Designing a minibinder against the copper chaperone PCu(A)C

This site on PCu(A)C, a copper chaperone from Betaproteobacteria, posed a problem of mixed chemistry. Its strands carried a patch of flexible, oily methionines, with arginines, serines and exposed loop backbone close by. A binder had to cover that surface while making up for any water it stripped from the polar groups.

Target sequence: MISIQRLKLCGLLFTLFCAGAAQAQTVTVRDAWIRGTVQGQSATGAFMELTAKAHARLVAASSPVAGVAEVHNMRMENGVMRMFPVAGIDIPAGRSVKLASGGYHVMLMQLQKPLNAGDKVPLSLTFELADKKRETVELSVEVRDVRGQPVKSHHGH

Starting design, a helical minibinder of 82 residues: EPFDFKKAIELLDSMVEEQLEVARKSKGKKKKKAEEMIFFLQALIDQIKDAEKRNAPPEEVEKLKKKFKDMVRYYKKFVKNQ

In silico complex, binder last:
């Protein structure tokens, strides 16, 4: 008695479940840049766009180039400019939040040397998710010039 | 009076250069305050450049003009106390 069902069962059951549980990144970082500095400066800002699949909160930043990195905001209040650390920046699900000059940003302080236009700077961002888990995004961030312009290649004249 | 974007940027840039020199020559609190002022000035310069690039609507330009006047007033007071 030949069992055709054994051949079909073997073929159907060996579909490997290789749905890679690829680590789903909750937050995507785009257009990250750091303002370049000159000799004598010990602080600068990092700017970027954050998009989240699910609600996340930027709670920390670090870089080996800075002794201190903080999440900051700034605003004009009664003709006075104020800049201050915040506990975090909420990124609503499916939304983009810009960290731009004049608003929320990452402040890099206690710089040991100038950050020159065209440099690549390691930046680590820590996000707190709705379930209180933490997700870290590691970046290599381009330094722009002091005016916020990227370095561009030029051909000879 | 129309807002002169280029002239406003040039004035703010001159203030940045002035405070960069203060930061270079100073230590401690004076240096930190100068660097903070540089950050504020650069933030406003960025906003002015963005508004010019986008050809921002008049109501946005009027808000920006007010921010510029407030910054100039704030900077004069800041330098006097420095």
């Amino acid at each position: 008695m030949i069992s055709i069902q054994r051949l079909k069962l073997c073929g159907l059951l060996f579909t490997l479940f290789c749905a890679g549980a690829a680590q789903a990144q909750t937050v995507t970082v785009r257009d990250a840049w750091i303002r370049g500095t000159v000799q004598g400066q010990s602080a600068t800002g990092a700017f970027m766009e954050l998009t989240a699949k699910a609600h996340a909160r930027l709670v920390a930043a670090s870089s080996p180039v800075a002794g201190v990195a903080e999440v900051h905001n700034m605003r004009m209040e009664n003709g006075v400019m104020r800049m201050f650390p915040v506990a975090g920046i909420d990124i609503p699900a499916g939304r983009s939040v810009k960290l731009a000059s004049g608003g929320y940003h990452v402040m890099l302080m206690q710089l040991q040397k100038p950050l020159n236009a065209g440099d690549k700077v390691p930046l680590s961002l820590t996000f707190e998710l709705a379930d209180k888990k933490r997700e870290t995004v590691e970046l290599s961030v381009e330094v722009r010039d002091v005016r916020g312009q990227p370095v561009k290649s030029h051909h000879g004249h | 009076e129309p807002f002169d974007f280029k002239k406003a940027i040039e004035l703010l840039d001159s203030m940045v250069e002035e405070q960069l020199e203060v930061a270079r020559k100073s230590k401690g609190k004076k240096k930190k305050k100068a660097e903070e002022m540089i950050f504020f000035l650069q933030a406003l310069i960025d906003q002015i450049k963005d508004a010019e690039k986008r050809n921002a609507p008049p109501e946005e330009v009027e808000k920006l003009k007010k921010k510029f006047k407030d910054m100039v007033r704030y900077y004069k007071k800041f330098v006097k106390n420095q």

All structures and binding outcomes here were computed, and none was measured. The binder's second helix lay across the site, with the first and third helices at its edges. Each variant was made from the best design so far, called the baseline, and its edits were kept only if it improved on that baseline.

The first variant combined E35M, E36S and F40L in the second helix. E35 had hydrogen bonded to target S42, E36 had grazed target M83, and F40 had rested against target M74, M81, R82 and M83. It was a much poorer predicted binder. M35 lay against target V38 and Q41 without the serine bonds, S36 made no steady contact, and L40 reached only target M74 and M81. Binder K31 also lost its bond to the target G40 backbone. The polar and nonpolar losses probably added up.

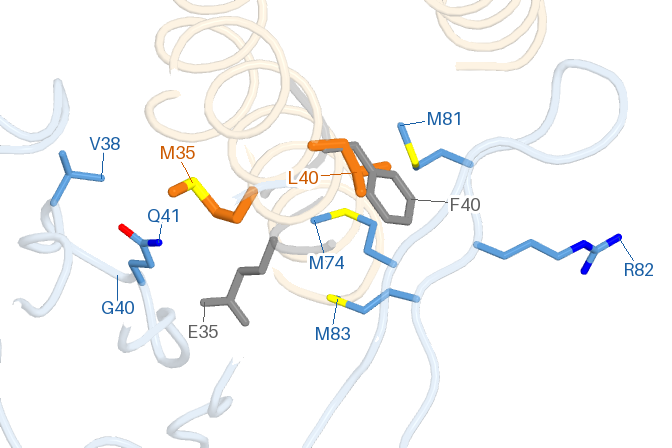
F40L and E35M, with old side chains in gray and new ones in orange, near target V38, Q41, M74, M81 and M83 in blue. Dashes in these pictures mark polar contacts in a single prediction; the text follows the consensus of the predictions, so the two can differ.

E35Q and F40T again altered the partner of target S42 and the ring on the methionine patch. The result was a poorer predicted binder. Q35 preserved the serine hydrogen bonds, whereas T40 fell short of target R82 and M83, making the missing ring the likelier cause.

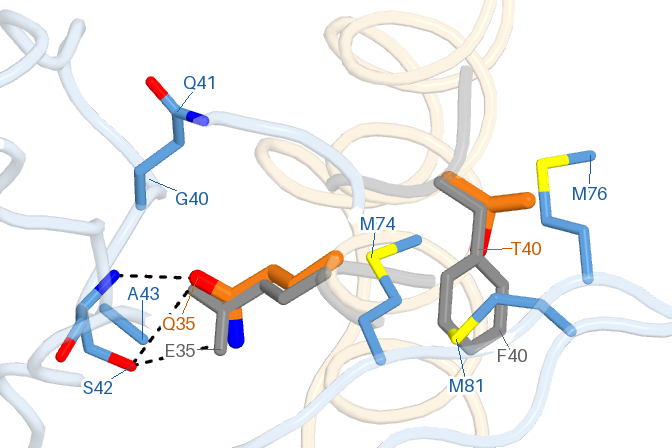
E35Q and F40T near target Q41, S42, M74 and M81.

E35L came with F39Y, changing both the target S42 partner and a ring seated among target F47, M74, M83, H105 and M107. This variant was a poorer predicted binder than the baseline. L35 traded the serine bonds for contacts along the neighboring target loop, and binder K31 lost its backbone bond. Y39 hydrogen bonded to target H105 but left F47. New salt bridges elsewhere apparently did not compensate.

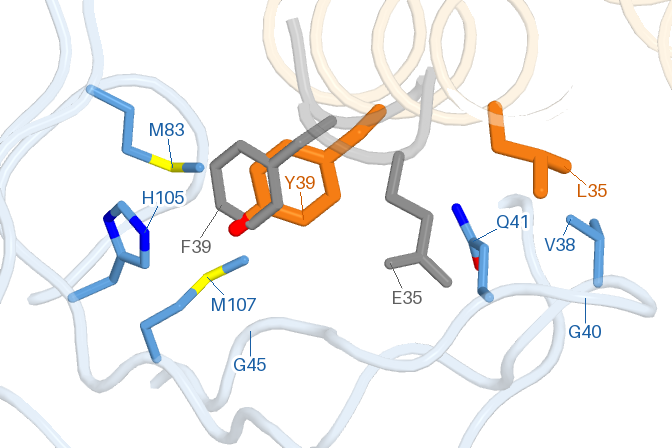
F39Y and E35L with target V38, Q41, M83, H105 and M107.

F39Y was then paired with E36M, replacing that same ring and a glutamate that had only brushed target M83. The pair gave a poorer predicted binder. M36 settled against target M83, and Y39 kept the ring's contacts while bonding to target H105. The contacts did not explain the decline, though partly burying a hydroxyl can cost more than its hydrogen bond repays.

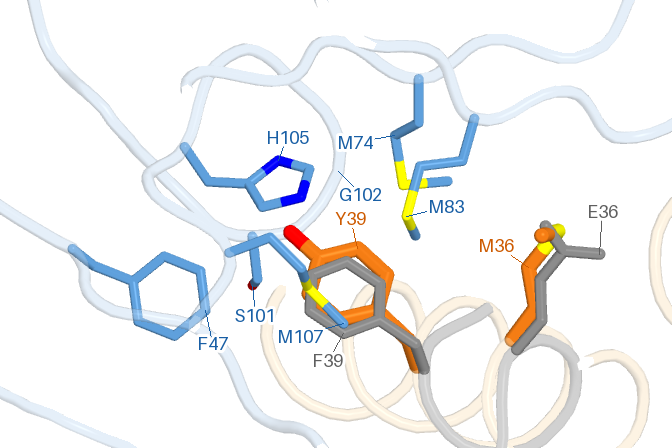
F39Y and E36M among target F47, M74, M83, H105 and M107.

L20Y and K67M lay on the first and third helices, where L20 had leaned on target Q41 and K67 had scarcely reached target M76. This was a better predicted binder, and both edits entered the baseline. Y20 rested on target V38, M67 remained marginal, and binder M71 gained contact with target M76. The larger ring may have covered the loop better, although neither edit was tested alone.

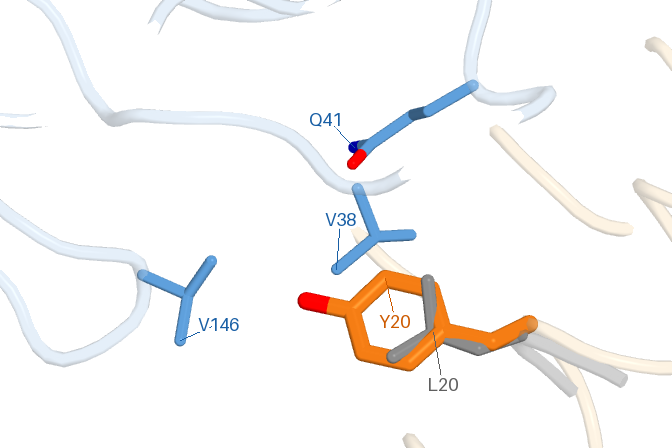
L20Y beside target V38, Q41 and V146.

In the variant with A43G and D70Y, the old alanine had fitted against target M74 and S101, and the aspartate against target M76 and G79. It came out a poorer predicted binder. Y70 added a bond to the target G79 backbone, but G43 made almost no contact and binder M71 left target M76. Glycine probably opened a gap, and it also tends to destabilize helices.

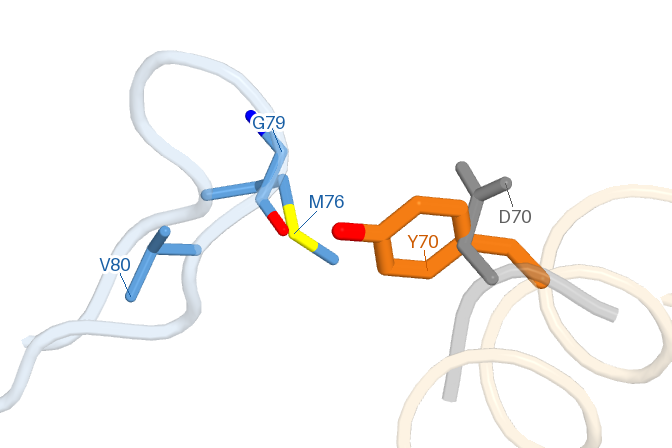
D70Y beside target M76, G79 and V80.

E35M and D46E changed two acids on the second helix. E35 had bonded to target S42, while D46 had formed a salt bridge with target R35 and a hydrogen bond with S101. A much poorer predicted binder resulted. E46 kept these polar links but sat less snugly on target S101. M35 gave up the S42 bonds, and binder K31 lost its hold on target G40. Both variants containing E35M fell sharply, which suggested that this loop needed a polar partner.

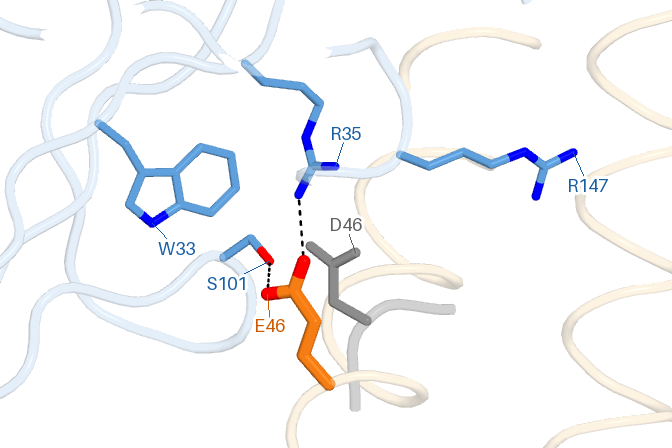
D46E with target W33, R35, S101 and R147.

A43R and Y74F replaced the alanine beside target M74 and S101 and a third-helix tyrosine lying on target V80 and M81. Together they made a poorer predicted binder. F74 retained the tyrosine's contacts. R43 reached target F47 and A100, but binder D46 lost target S101, so the long arginine may have crowded its neighbor.

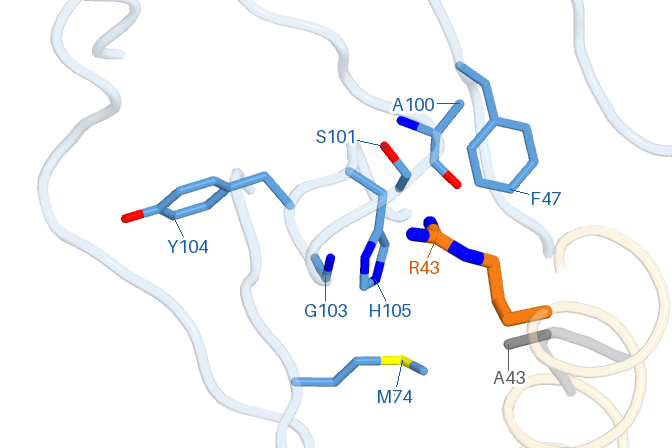
A43R among target F47, M74, A100 and S101.

Q42M was tried with M71E. Q42 had hydrogen bonded to target R35, and M71 had nestled against target M76 and M81. The variant was a poorer predicted binder. M42 lay along target R35 and R147 without the bond, E71 hardly met the target, and binder D70 and Y74 lost methionine contacts. A charge at position 71 probably suited this oily edge badly.

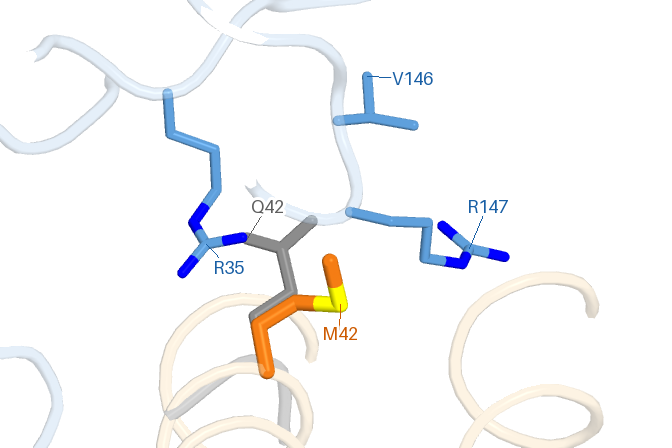
Q42M near target R35, V146 and R147.

E35D, F39H and K77N changed the acid at target S42, the ring beside target F47 and H105, and a third-helix lysine with no steady target contact. They yielded a better predicted binder, which became the baseline. D35 kept the serine bonds and touched target Q41, as binder Y20 and I38 now did too. H39 bonded to target H105 but left F47, and N77 stayed clear of the target. The shorter acid may have let the loop sit closer, but its share of the gain could not be isolated.

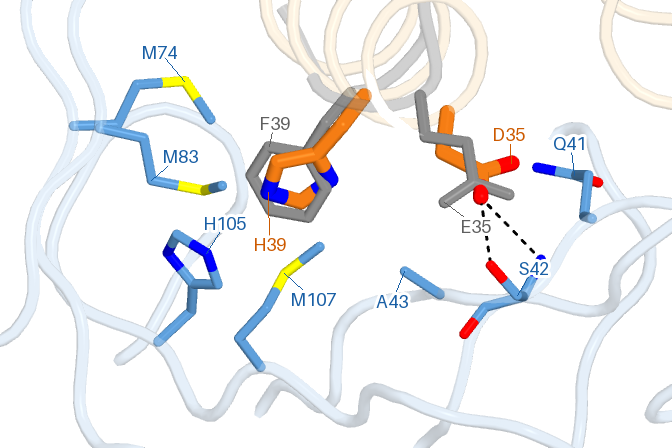
F39H and E35D with target Q41, S42, M74, M83 and H105.

K31E and D46L replaced the lysine bonded to the target G40 backbone and the aspartate linked to target R35 and S101. This was a poorer predicted binder, modelled in a different position on the target. E31 had no steady partner, and L46 met target M109. The lost polar links had probably helped to align the second helix.

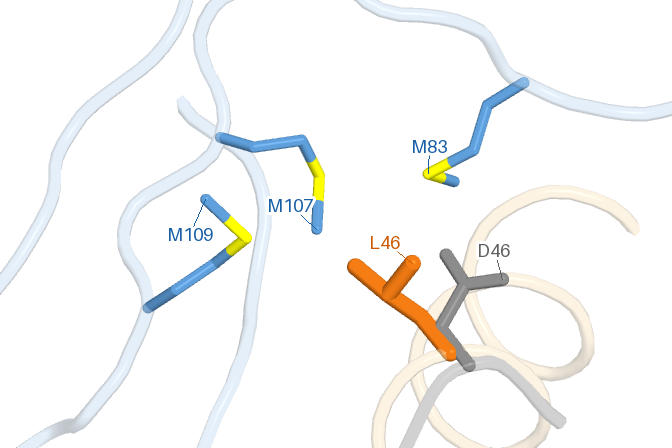
D46L near target M83, M107 and M109, with the old binder laid onto the new pose.

R24Y and D70N sat on the outer helices, where R24 had skimmed target Q39 and G40 and D70 had touched target M76 and G79. As a predicted binder, the variant was about level with the baseline, and neither edit was kept. Y24 made fuller contact with the loop, and N70 retained the aspartate's partners. Neither extra loop coverage nor the charge at position 70 seemed to matter much.

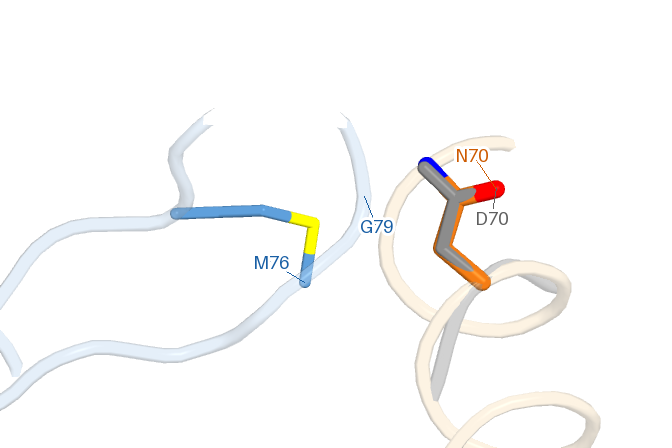
D70N beside target M76 and G79.

R24T, Q42Y and K49Q altered the arginine near target Q39, the glutamine bonded to target R35, and a lysine just within reach of target R147. The combination was a poorer predicted binder. T24 bonded to the target Q39 backbone, Y42 lay against target R35 and V146, and Q49 stayed peripheral. Tyrosine's added contact may not have repaid the lost glutamine bond, though the other edits could also have contributed.

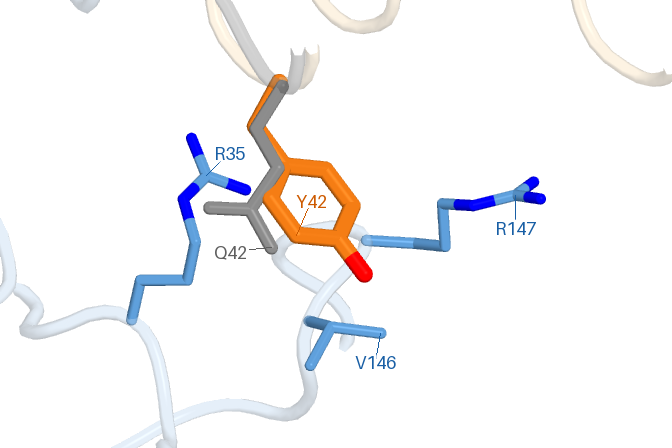
Q42Y near target R35, V146 and R147.

Y20F, F40H and M71A came together. Y20 had covered target V38 and Q41, F40 the methionine patch, and M71 target M76 and M81. They produced a poorer predicted binder. F20 kept its contacts and added target V146. H40 bonded to the target M81 backbone but lost M74, R82 and M83, while A71 reached neither of its former partners. Thinner coverage of the methionines was the likely cause.

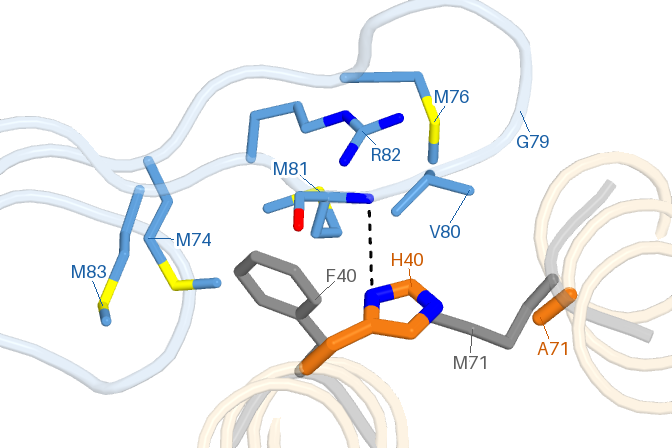
F40H and M71A with target M74, M76, M81, R82 and M83.

On the first helix, D13A and Y20H replaced an aspartate that by now only grazed target R147 and the tyrosine on target V38 and Q41. The outcome was a poorer predicted binder. A13 had no steady contact, and H20 kept the same partners, so the contacts explained little. Weaker attraction to the arginine or a smaller, more polar ring might have mattered.

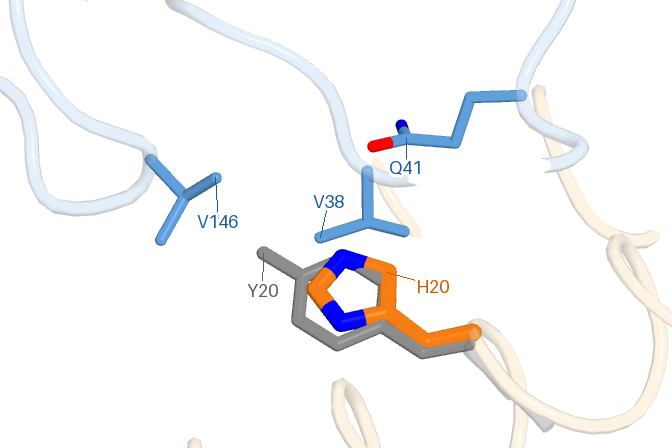
Y20H beside target V38, Q41 and V146.

F40Q and D46T changed the ring over target M74, M81, R82 and M83 and the acid paired with target R35. This variant was a poorer predicted binder. Q40 kept much of the footprint and bonded to the target M83 backbone, while T46 touched target S101 with neither salt bridge nor hydrogen bond. Both the lost charge pair and a polar amide among methionines were plausible costs.

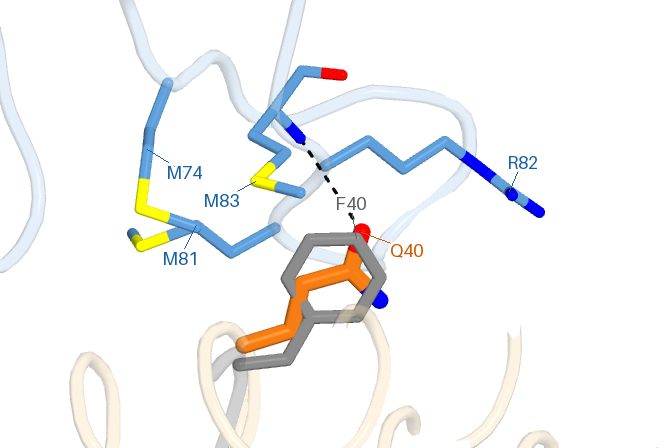
F40Q among target M74, M81, R82 and M83.

Q42W and Y74T replaced the glutamine bonded to target R35 and the tyrosine resting on target V80. The variant was about as good a predicted binder as the baseline, which stayed unchanged. W42 spread over target R35, V146 and R147, and T74 bonded to the target G79 backbone. The broad ring may have made up for the lost hydrogen bond, or the two edits may have offset each other.

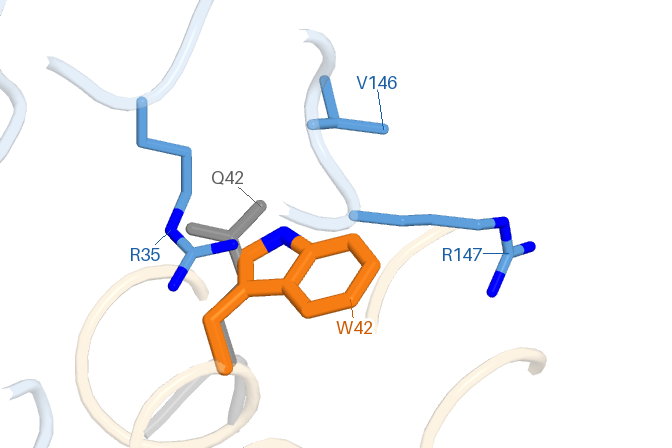
Q42W near target R35, V146 and R147.

H39F and Y74Q changed the histidine bonded to target H105 and the tyrosine on target V80. The result was a better predicted binder, and both edits were kept. F39 regained target F47, while Q74 touched target V80 and M81 and bonded to the M81 backbone. Either could have helped, which raised the possibility that histidine had merely accompanied the earlier gain.

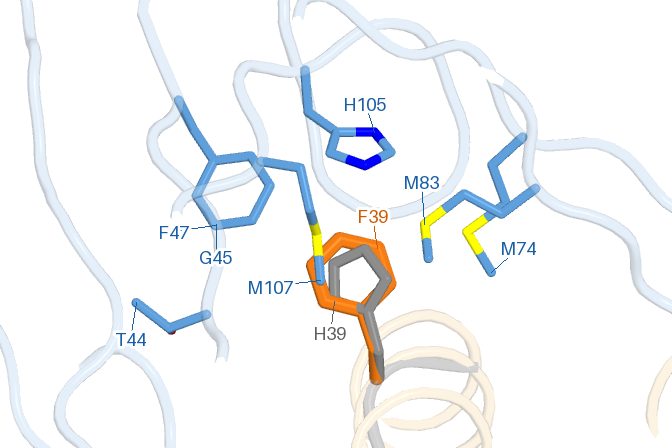
H39F among target F47, M74, M83, H105 and M107.

That variant was the best overall, a far better predicted binder than the start, with a confidently modelled interface. It carried L20Y, E35D, K67M, Y74Q and K77N, with F39 restored.

Final sequence: EPFDFKKAIELLDSMVEEQYEVARKSKGKKKKKADEMIFFLQALIDQIKDAEKRNAPPEEVEKLKKMFKDMVRQYKNFVKNQ

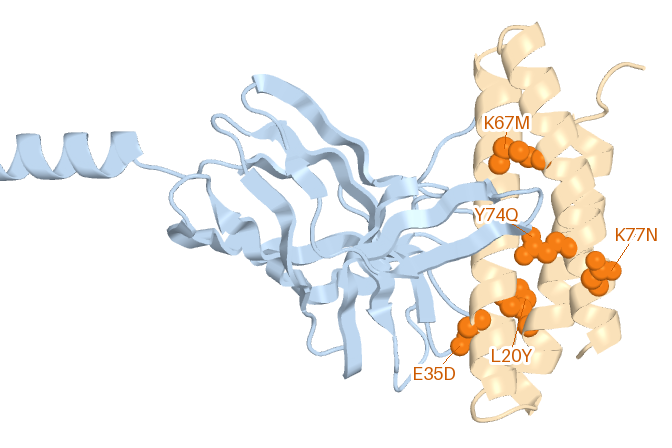
The final complex, with the target in pale blue, the binder in pale orange, and side chains that differ from the start as orange spheres.

The predictions favored a nonpolar center held in place by polar links on either side. In the center, binder F39 and F40 covered the target's methionine patch, supported by a small A43 and an oily M71. On one side, binder D35 bonded to target S42 and K31 to the target G40 backbone. On the other, binder D46 engaged target R35 and S101, while Q42 also bonded to that arginine, though tryptophan was tolerated there in one pairing. At the edges, the favored design placed an aromatic Y20 on target V38 and Q41 and a hydrogen-bonding Q74 at the target M81 backbone.

The predictions disfavored binders with a nonpolar residue at 35, tyrosine at 39, a smaller or polar residue at 40, glycine or arginine at 43, a replacement for aspartate at 46, or an acidic or tiny residue at 71. Because the edits always came in groups, these preferences remained inferences. Added hydrogen bonds often accompanied a poorer prediction, and the variants that advanced kept both the methionine coverage and the polar links around it.